# Antibody replacements against a phosphopantetheine-binding protein

Target, a phosphopantetheine-binding protein from Sphingobacterium sp. ML3W: MPDPDEGLLGTGTEYVGARNAVESLLVLIWEEVLGRSGIGIHDNFFDLGGNSLKAMELSLLVRKKIDAKIDLRKLFLHADIESLAAEIDHALWFGKADNVKTDDENKTYISV

Starting antibody Fv, numbered sequentially along each chain: VH: QVQLQQPGTELVKPGASVKLSCKASGYTGIYIKYHWVKQRPGQGLEWIGHINPYNGETNYNEKFKRMATLTVDKSSSTAYMQLSSLTSEDSAVYYCARPAPGLGKFMSYWGQGTSVTVSS VL: EIQMTQTTSSLSASLGDRVTISCRASQDVEKNLNWYQQKPDGTVKLLIYYAQLLASGVPSRFSGSGSGTDYSLTISNLEQEDIATYFCQQNDDYPYTFGGGTKLEIK

A model of the two together, with the target as the first chain:
């Protein structure tokens, strides 16, 4: 029997579905990594059962399936799909990660 | 709006080379790869390869590696494919295609294609 | 190299029909499977990515499904503008490869 008060006491996060193509793909990737459904774009990765191992798996899947790199350090600061999608879009459009940085540096591990 | 501009036709003699262009507009991102795809008349699509405009890294379908060379001019947002030692089997439409931002492995935008005819 | 097979090369259907186009990969492509529409004038556009997600501007009458080696594109409520050739394509491993295409005609 599910805990009827868990959503009222522990979250405060309203469900918002994916709003664009990147967010839609990220929802599916997160569902694969976390083994659950109904993930909203404001849900926190770590609140949904994420950990450092799963964050590394997420990074690898994003690289493989989207051909994009994510900054694992920023995942701890803004651990939701909306922020991750914005990071992906920003890196691809503006290149503010500096042209001298290599794609291989995205292998940095999170020690949470 | 994102557009990929390709010349409409190229007429080439056997044994010659041709350099096809794909000029992107509406893109400001520097990591979005250019893909190239071949289609012979009445045939299906064949992926030739792609090039990362940021670092020039290429990946080729081995079938095309000896005759196709991919390059990019960052300053003009233009990708090029040089096809060498052409034969009649190389007569085809050649498309360029690029992902949308954030969808790096999915060919969202396609040029209209360049029709290459190899004949004496 | 991953071979993509569309066993139906052409298909004829009526306006308003529901059709399903099948695609089989020679190995598990882990939903790295996309669908493209090529109009008779040669114009190509992405319809479905990651097996099931609609590309921007694609009508909801298009849907994709499948996993592993077996995938399908479903078009419900066929319209005149759906006359085209439909290609599946895998982007799981290099070289990326396309199916042979399924030409859809409306009678």

All structures and binding outcomes here are computer predictions, not measurements.

## Mutant 1

Q: How does heavy-chain I30R stack up against the starting design?

A: Behind it in predicted binding. Ile30, in CDR-H1, rests against target Gly95. Arginine trades that compact hydrophobic group for a long, charged one, but the mutant has no reliable pose to explain the loss.

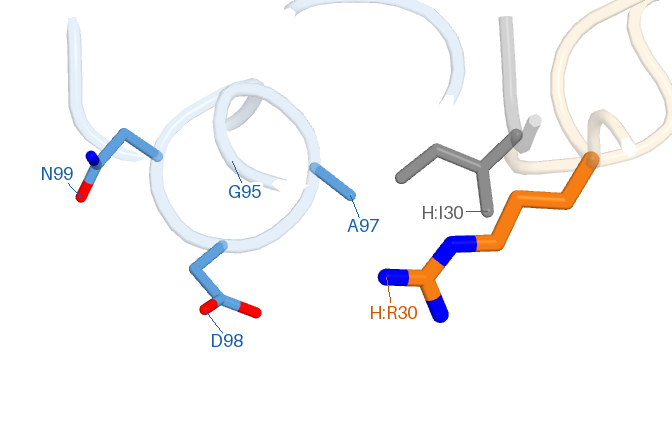
Heavy-chain I30R near target Gly95 and Asp98, with the old side chain gray, the new one orange and target residues blue. These views use one predicted model apiece and draw its polar contacts as dashes; a bond that most other predictions lack is treated as absent in the text.

## Mutant 2

Q: Is light-chain Y50R bad news for binding?

A: Yes, predicted binding falls sharply. Tyr50, in CDR-L2, lies against target Leu25, Leu28 and Lys65 and hydrogen-bonds to Glu32. The mutant's placement is uncertain, but arginine's charge may sit badly beside the leucines and lysine.

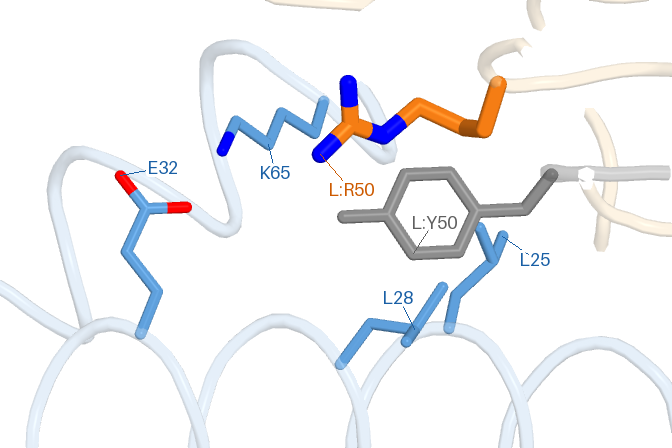
Light-chain Y50R with target Leu25, Leu28, Glu32 and Lys65.

## Mutant 3

Q: How does light-chain Y49A look for binding?

A: Poor; predicted binding deteriorates. Framework residue Tyr49 covers target Ala21 and Leu25 and hydrogen-bonds to the Ala21 backbone. No dependable pose emerges for alanine, which is probably too short for either job.

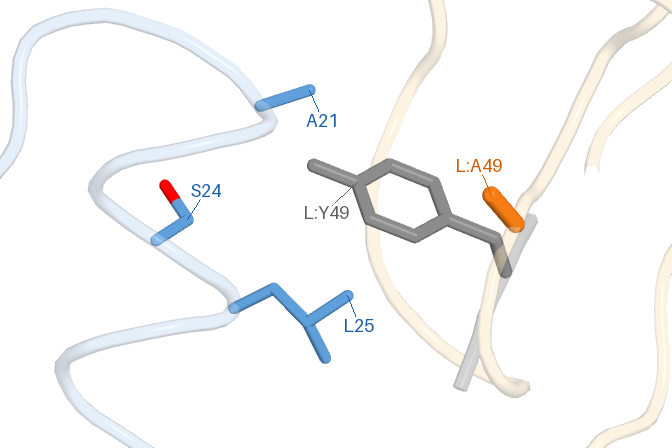
Light-chain Y49A with target Ala21, Ser24 and Leu25.

## Mutant 4

Q: Would light-chain Y50Q make the binder better?

A: Probably, yes: predicted binding improves, and this becomes the running best. Glutamine keeps contact with target Leu25 and Lys65 but gives up Leu28 and the Glu32 hydrogen bond. Meanwhile, light-chain Asn32 gains a hydrogen bond to target Lys65, which may outweigh those losses.

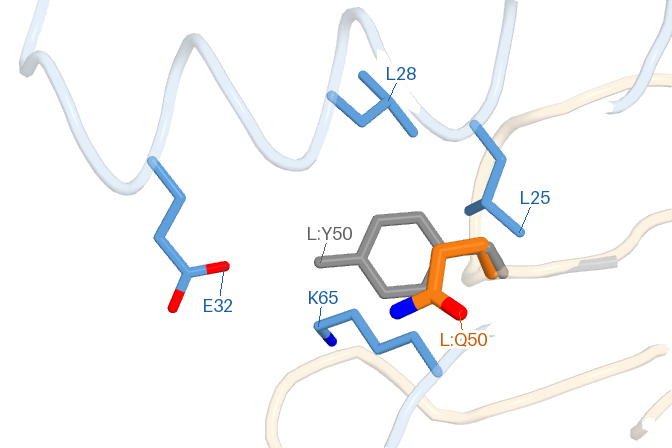
Light-chain Y50Q with target Leu25, Leu28, Glu32 and Lys65.

## Mutant 5

Q: Does light-chain N32L cost us anything in binding?

A: Yes, predicted binding drops. Leucine at this CDR-L1 position touches target Lys64 and Lys65 but cannot keep asparagine's hydrogen bond to Lys65. Heavy-chain Lys105 and light-chain Gln50 also lose contacts. The site seems to need a polar partner.

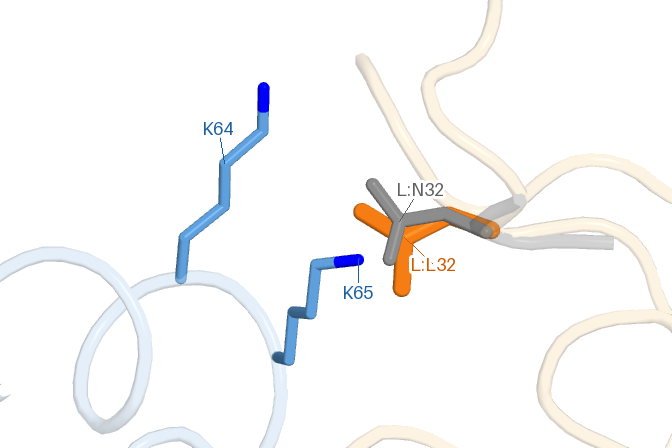
Light-chain N32L with target Lys64 and Lys65.

## Mutant 6

Q: Light-chain Q50F: good idea or bad idea?

A: Bad idea; predicted binding plunges, and no trustworthy pose remains. Gln50 lies against target Leu25 and Lys65. Phenylalanine resembles the original tyrosine without its hydroxyl, suggesting that this position needs a polar tip.

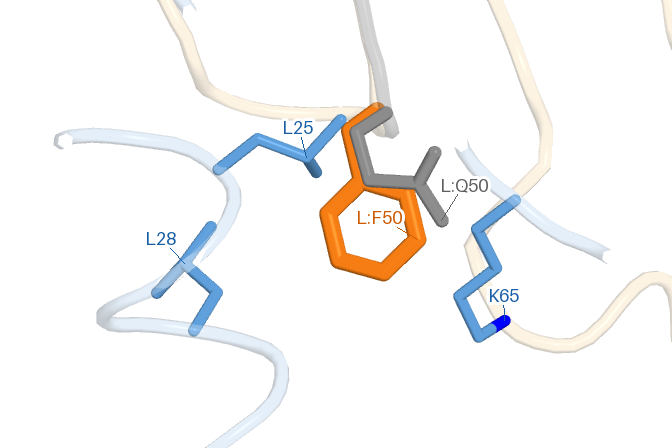
Light-chain Q50F with target Leu25, Leu28 and Lys65.

## Mutant 7

Q: How does light-chain N32W stack up against the running best?

A: Far behind it in predicted binding. Tryptophan removes the amide that hydrogen-bonds to target Lys65. Its bulky rings may also crowd the site, though the pose is too uncertain to tell.

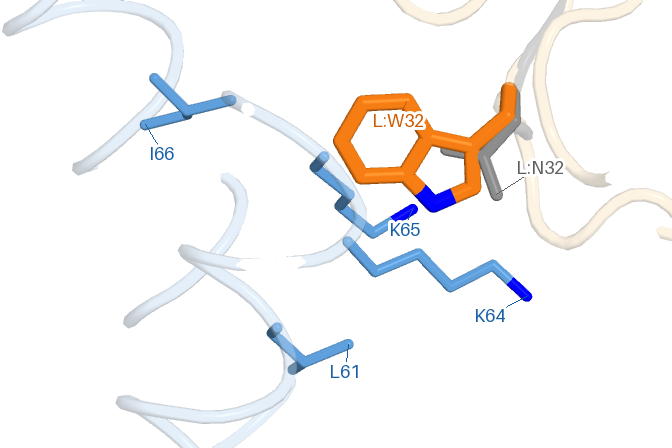
Light-chain N32W laid onto the earlier design's pose, with target Leu61, Lys64, Lys65 and Ile66.

## Mutant 8

Q: Is heavy-chain Y54P + heavy-chain K105R + light-chain D92Y bad news for binding?

A: Yes, predicted binding is far weaker. Tyr54, in CDR-H2, has no steady target contact. Lys105, in CDR-H3, runs along target Lys64 to Asp67 and hydrogen-bonds to the Lys64 backbone. Asp92, in CDR-L3, forms a salt bridge with target Lys64 that tyrosine cannot make. With three replacements and no reliable pose, none can be singled out.

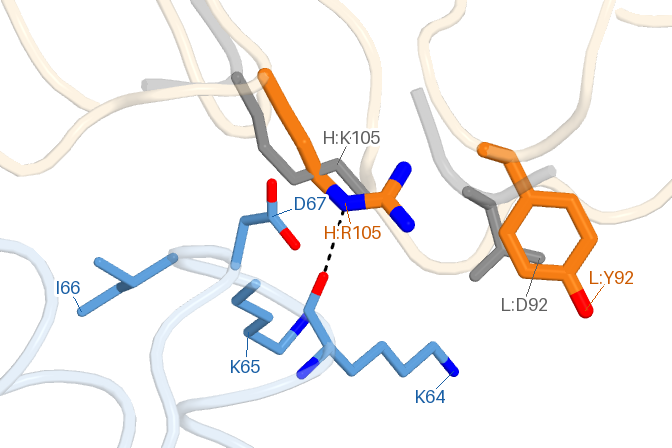
Heavy-chain K105R and light-chain D92Y with target Lys64, Lys65, Ile66 and Asp67.

## Mutant 9

Q: How does heavy-chain I30K look for binding?

A: Unremarkable, with predicted binding about unchanged, so the running best stays. Ile30 now only grazes target Trp93 and Phe94, and lysine makes no lasting contact. There seems little to lose here, and positive charge alone is unlikely to explain arginine's earlier result.

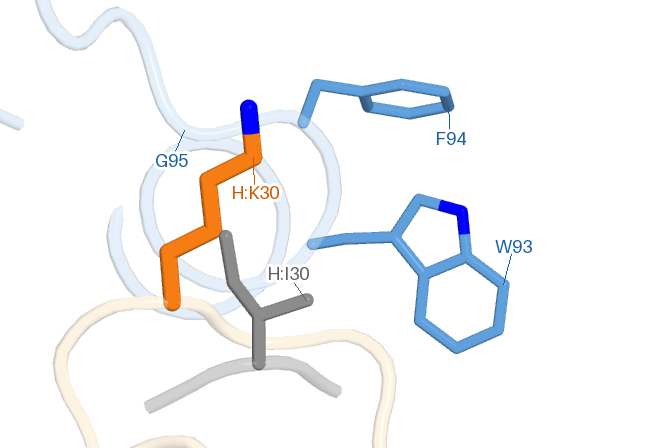
Heavy-chain I30K with target Trp93, Phe94 and Gly95.

## Mutant 10

Q: Would light-chain L53I make the binder better?

A: Probably not; predicted binding is much worse. Leu53, in CDR-L2, fits against Ser24, Leu25 and Leu28 on a target helix. Isoleucine is similarly hydrophobic but branches nearer the backbone, so shape may be the problem, although no credible pose confirms it.

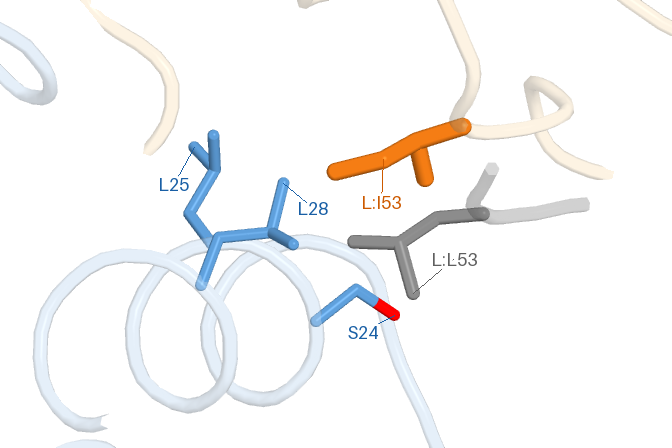
Light-chain L53I with target Ser24, Leu25 and Leu28.

## Mutant 11

Q: Does heavy-chain P101Q + K105M + F106Y cost us anything in binding?

A: No, it gains predicted binding and becomes the running best. All three replacements lie in CDR-H3. Pro101 only brushes target Val22, whereas Gln101 rests on Trp93. Met105 loses lysine's contacts with target Lys64 but keeps Lys65, Ile66 and Asp67, removing a positive charge beside two lysines. Tyr106 retains phenylalanine's contact with target Leu25, adds Lys65 and hydrogen-bonds to its backbone.

Light-chain Gln50 and Asp92 also gain hydrogen bonds, while light-chain Glu30 comes close to the like-charged target Glu32. The credit belongs to the combination.

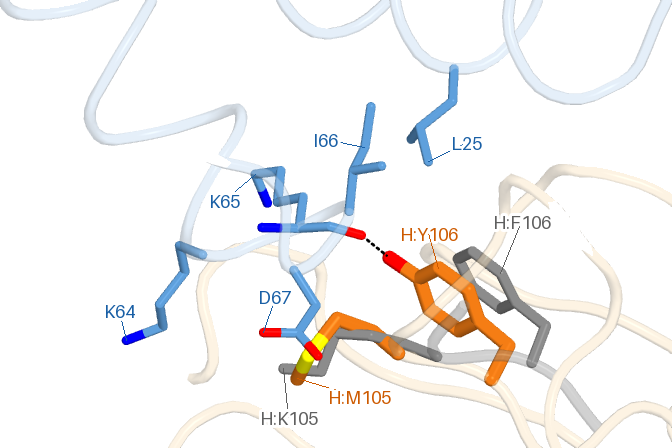
Heavy-chain K105M and F106Y with target Leu25, Lys64, Lys65, Ile66 and Asp67.

## Mutant 12

Q: Heavy-chain I30W + heavy-chain L103W + light-chain Y49W: good idea or bad idea?

A: Bad idea; predicted binding drops. Trp30, like isoleucine, scarcely reaches the target. Trp103, in CDR-H3, keeps leucine's contacts with target Ala21 and Val22 and adds Ile66, Leu92 and a backbone hydrogen bond with Asp67. Trp49 presses on target Ala21 and Leu25, which tyrosine only skims in the running best.

However, the pose shifts. Heavy-chain Gly104 loses its backbone hydrogen bond with target Ile66, and heavy-chain Gln101 and Tyr106 leave target Trp93 and Leu25, respectively. The combined bulk may displace more useful contacts than it adds.

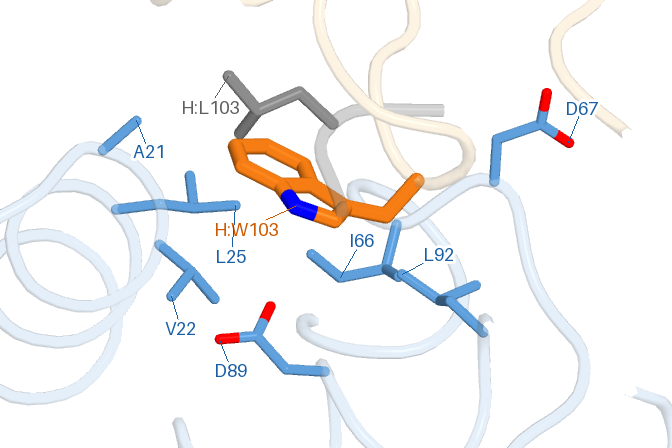
Heavy-chain L103W with target Ala21, Val22, Ile66, Asp67 and Leu92.

## Mutant 13

Q: How does light-chain Q50Y stack up against the running best?

A: Ahead of it in predicted binding, so it is carried forward. Tyrosine gives up glutamine's hydrogen bond to target Lys65 but covers Leu25, Leu28, Glu32 and Lys65 and hydrogen-bonds to Glu32. That glutamate also gains a salt bridge with light-chain Lys31 and no longer sits close to light-chain Glu30. This reverses Mutant 4, suggesting that the better residue here depends on the altered CDR-H3.

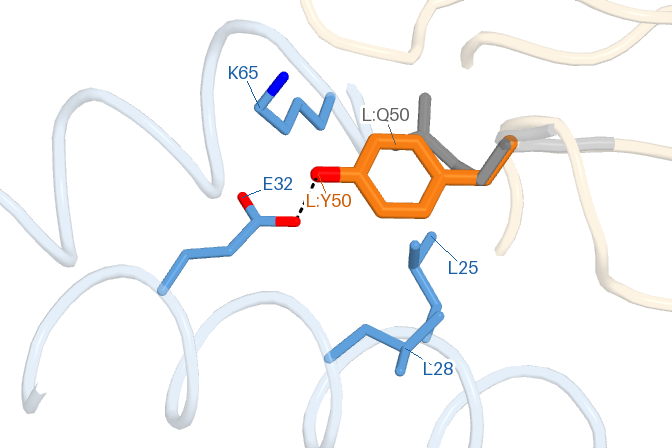
Light-chain Q50Y with target Leu25, Leu28, Glu32 and Lys65.

## Mutant 14

Q: Is heavy-chain Y106A bad news for binding?

A: Yes, predicted binding falls steeply. Alanine loses tyrosine's packing against target Leu25 and Lys65 and its hydrogen bond to the Lys65 backbone. Heavy-chain Met105 also loses contacts, and the light-chain Lys31 salt bridge disappears. The ring appears to support its neighbors, though this does not isolate the hydroxyl's value.

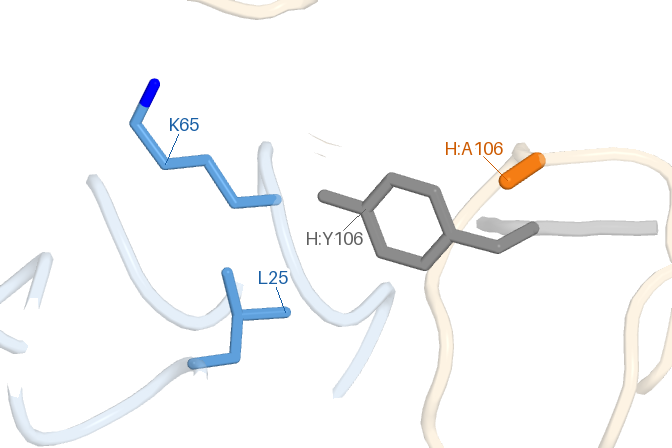
Heavy-chain Y106A with target Leu25 and Lys65.

## Mutant 15

Q: How does light-chain N32F look for binding?

A: Very poor; predicted binding deteriorates greatly, leaving no convincing pose. Phenylalanine cannot supply asparagine's hydrogen bond to target Lys65 and, like tryptophan, is probably too large.

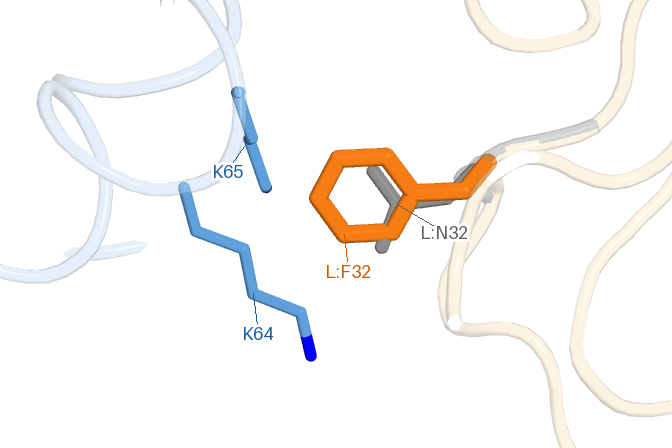
Light-chain N32F with target Lys64 and Lys65.

## Mutant 16

Q: Would light-chain N32S make the binder better?

A: Probably, yes: predicted binding improves, and serine is kept. Like asparagine, it hydrogen-bonds to target Lys65, so the contacts do not explain the gain. A smaller polar side chain may simply fit more easily.

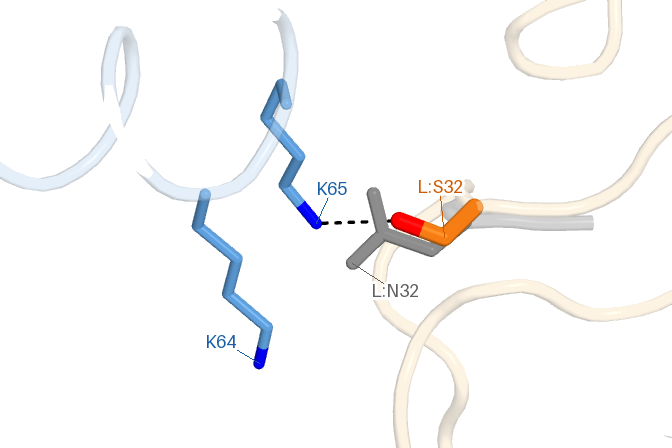
Light-chain N32S with target Lys64 and Lys65.

## The overall best

Mutant 16 is the overall best, with a confidently modelled interface and far better predicted binding than the start. It carries heavy-chain P101Q + K105M + F106Y and light-chain N32S.

Final sequence: VH: QVQLQQPGTELVKPGASVKLSCKASGYTGIYIKYHWVKQRPGQGLEWIGHINPYNGETNYNEKFKRMATLTVDKSSSTAYMQLSSLTSEDSAVYYCARPAQGLGMYMSYWGQGTSVTVSS VL: EIQMTQTTSSLSASLGDRVTISCRASQDVEKSLNWYQQKPDGTVKLLIYYAQLLASGVPSRFSGSGSGTDYSLTISNLEQEDIATYFCQQNDDYPYTFGGGTKLEIK

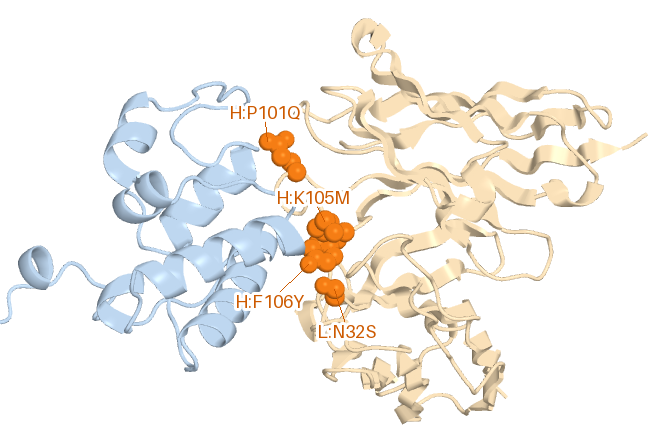
The final complex, with the target pale blue, the binder pale orange and side chains that differ from the start as orange spheres.

## What this target wants

The predictions favor close packing on the target helix bearing Ala21, Val22, Leu25 and Leu28. Heavy-chain Leu103 and light-chain Tyr49, Tyr50 and Leu53 supply it. Light-chain position 50 does best with a neutral side chain with a polar tip, here tyrosine reaching target Glu32.

Around target Lys65, they favor a small hydrogen-bonding residue at light-chain 32 and an aromatic ring at heavy-chain 106, with heavy-chain Met105 alongside and Gly104 pairing with the target Ile66 backbone. Heavy-chain Gln101 now hydrogen-bonds to the target Asp89 backbone. Salt bridges join heavy-chain Lys33, light-chain Lys31 and light-chain Asp92 to target Asp67, Glu32 and Lys64, respectively, though none is tested alone.

In the light chain, the predictions disfavor hydrophobic or bulky residues at 32, alanine at 49, arginine or phenylalanine at 50, and isoleucine at 53. They also disfavor arginine at heavy-chain 30, alanine at heavy-chain 106 and adding several tryptophans at once.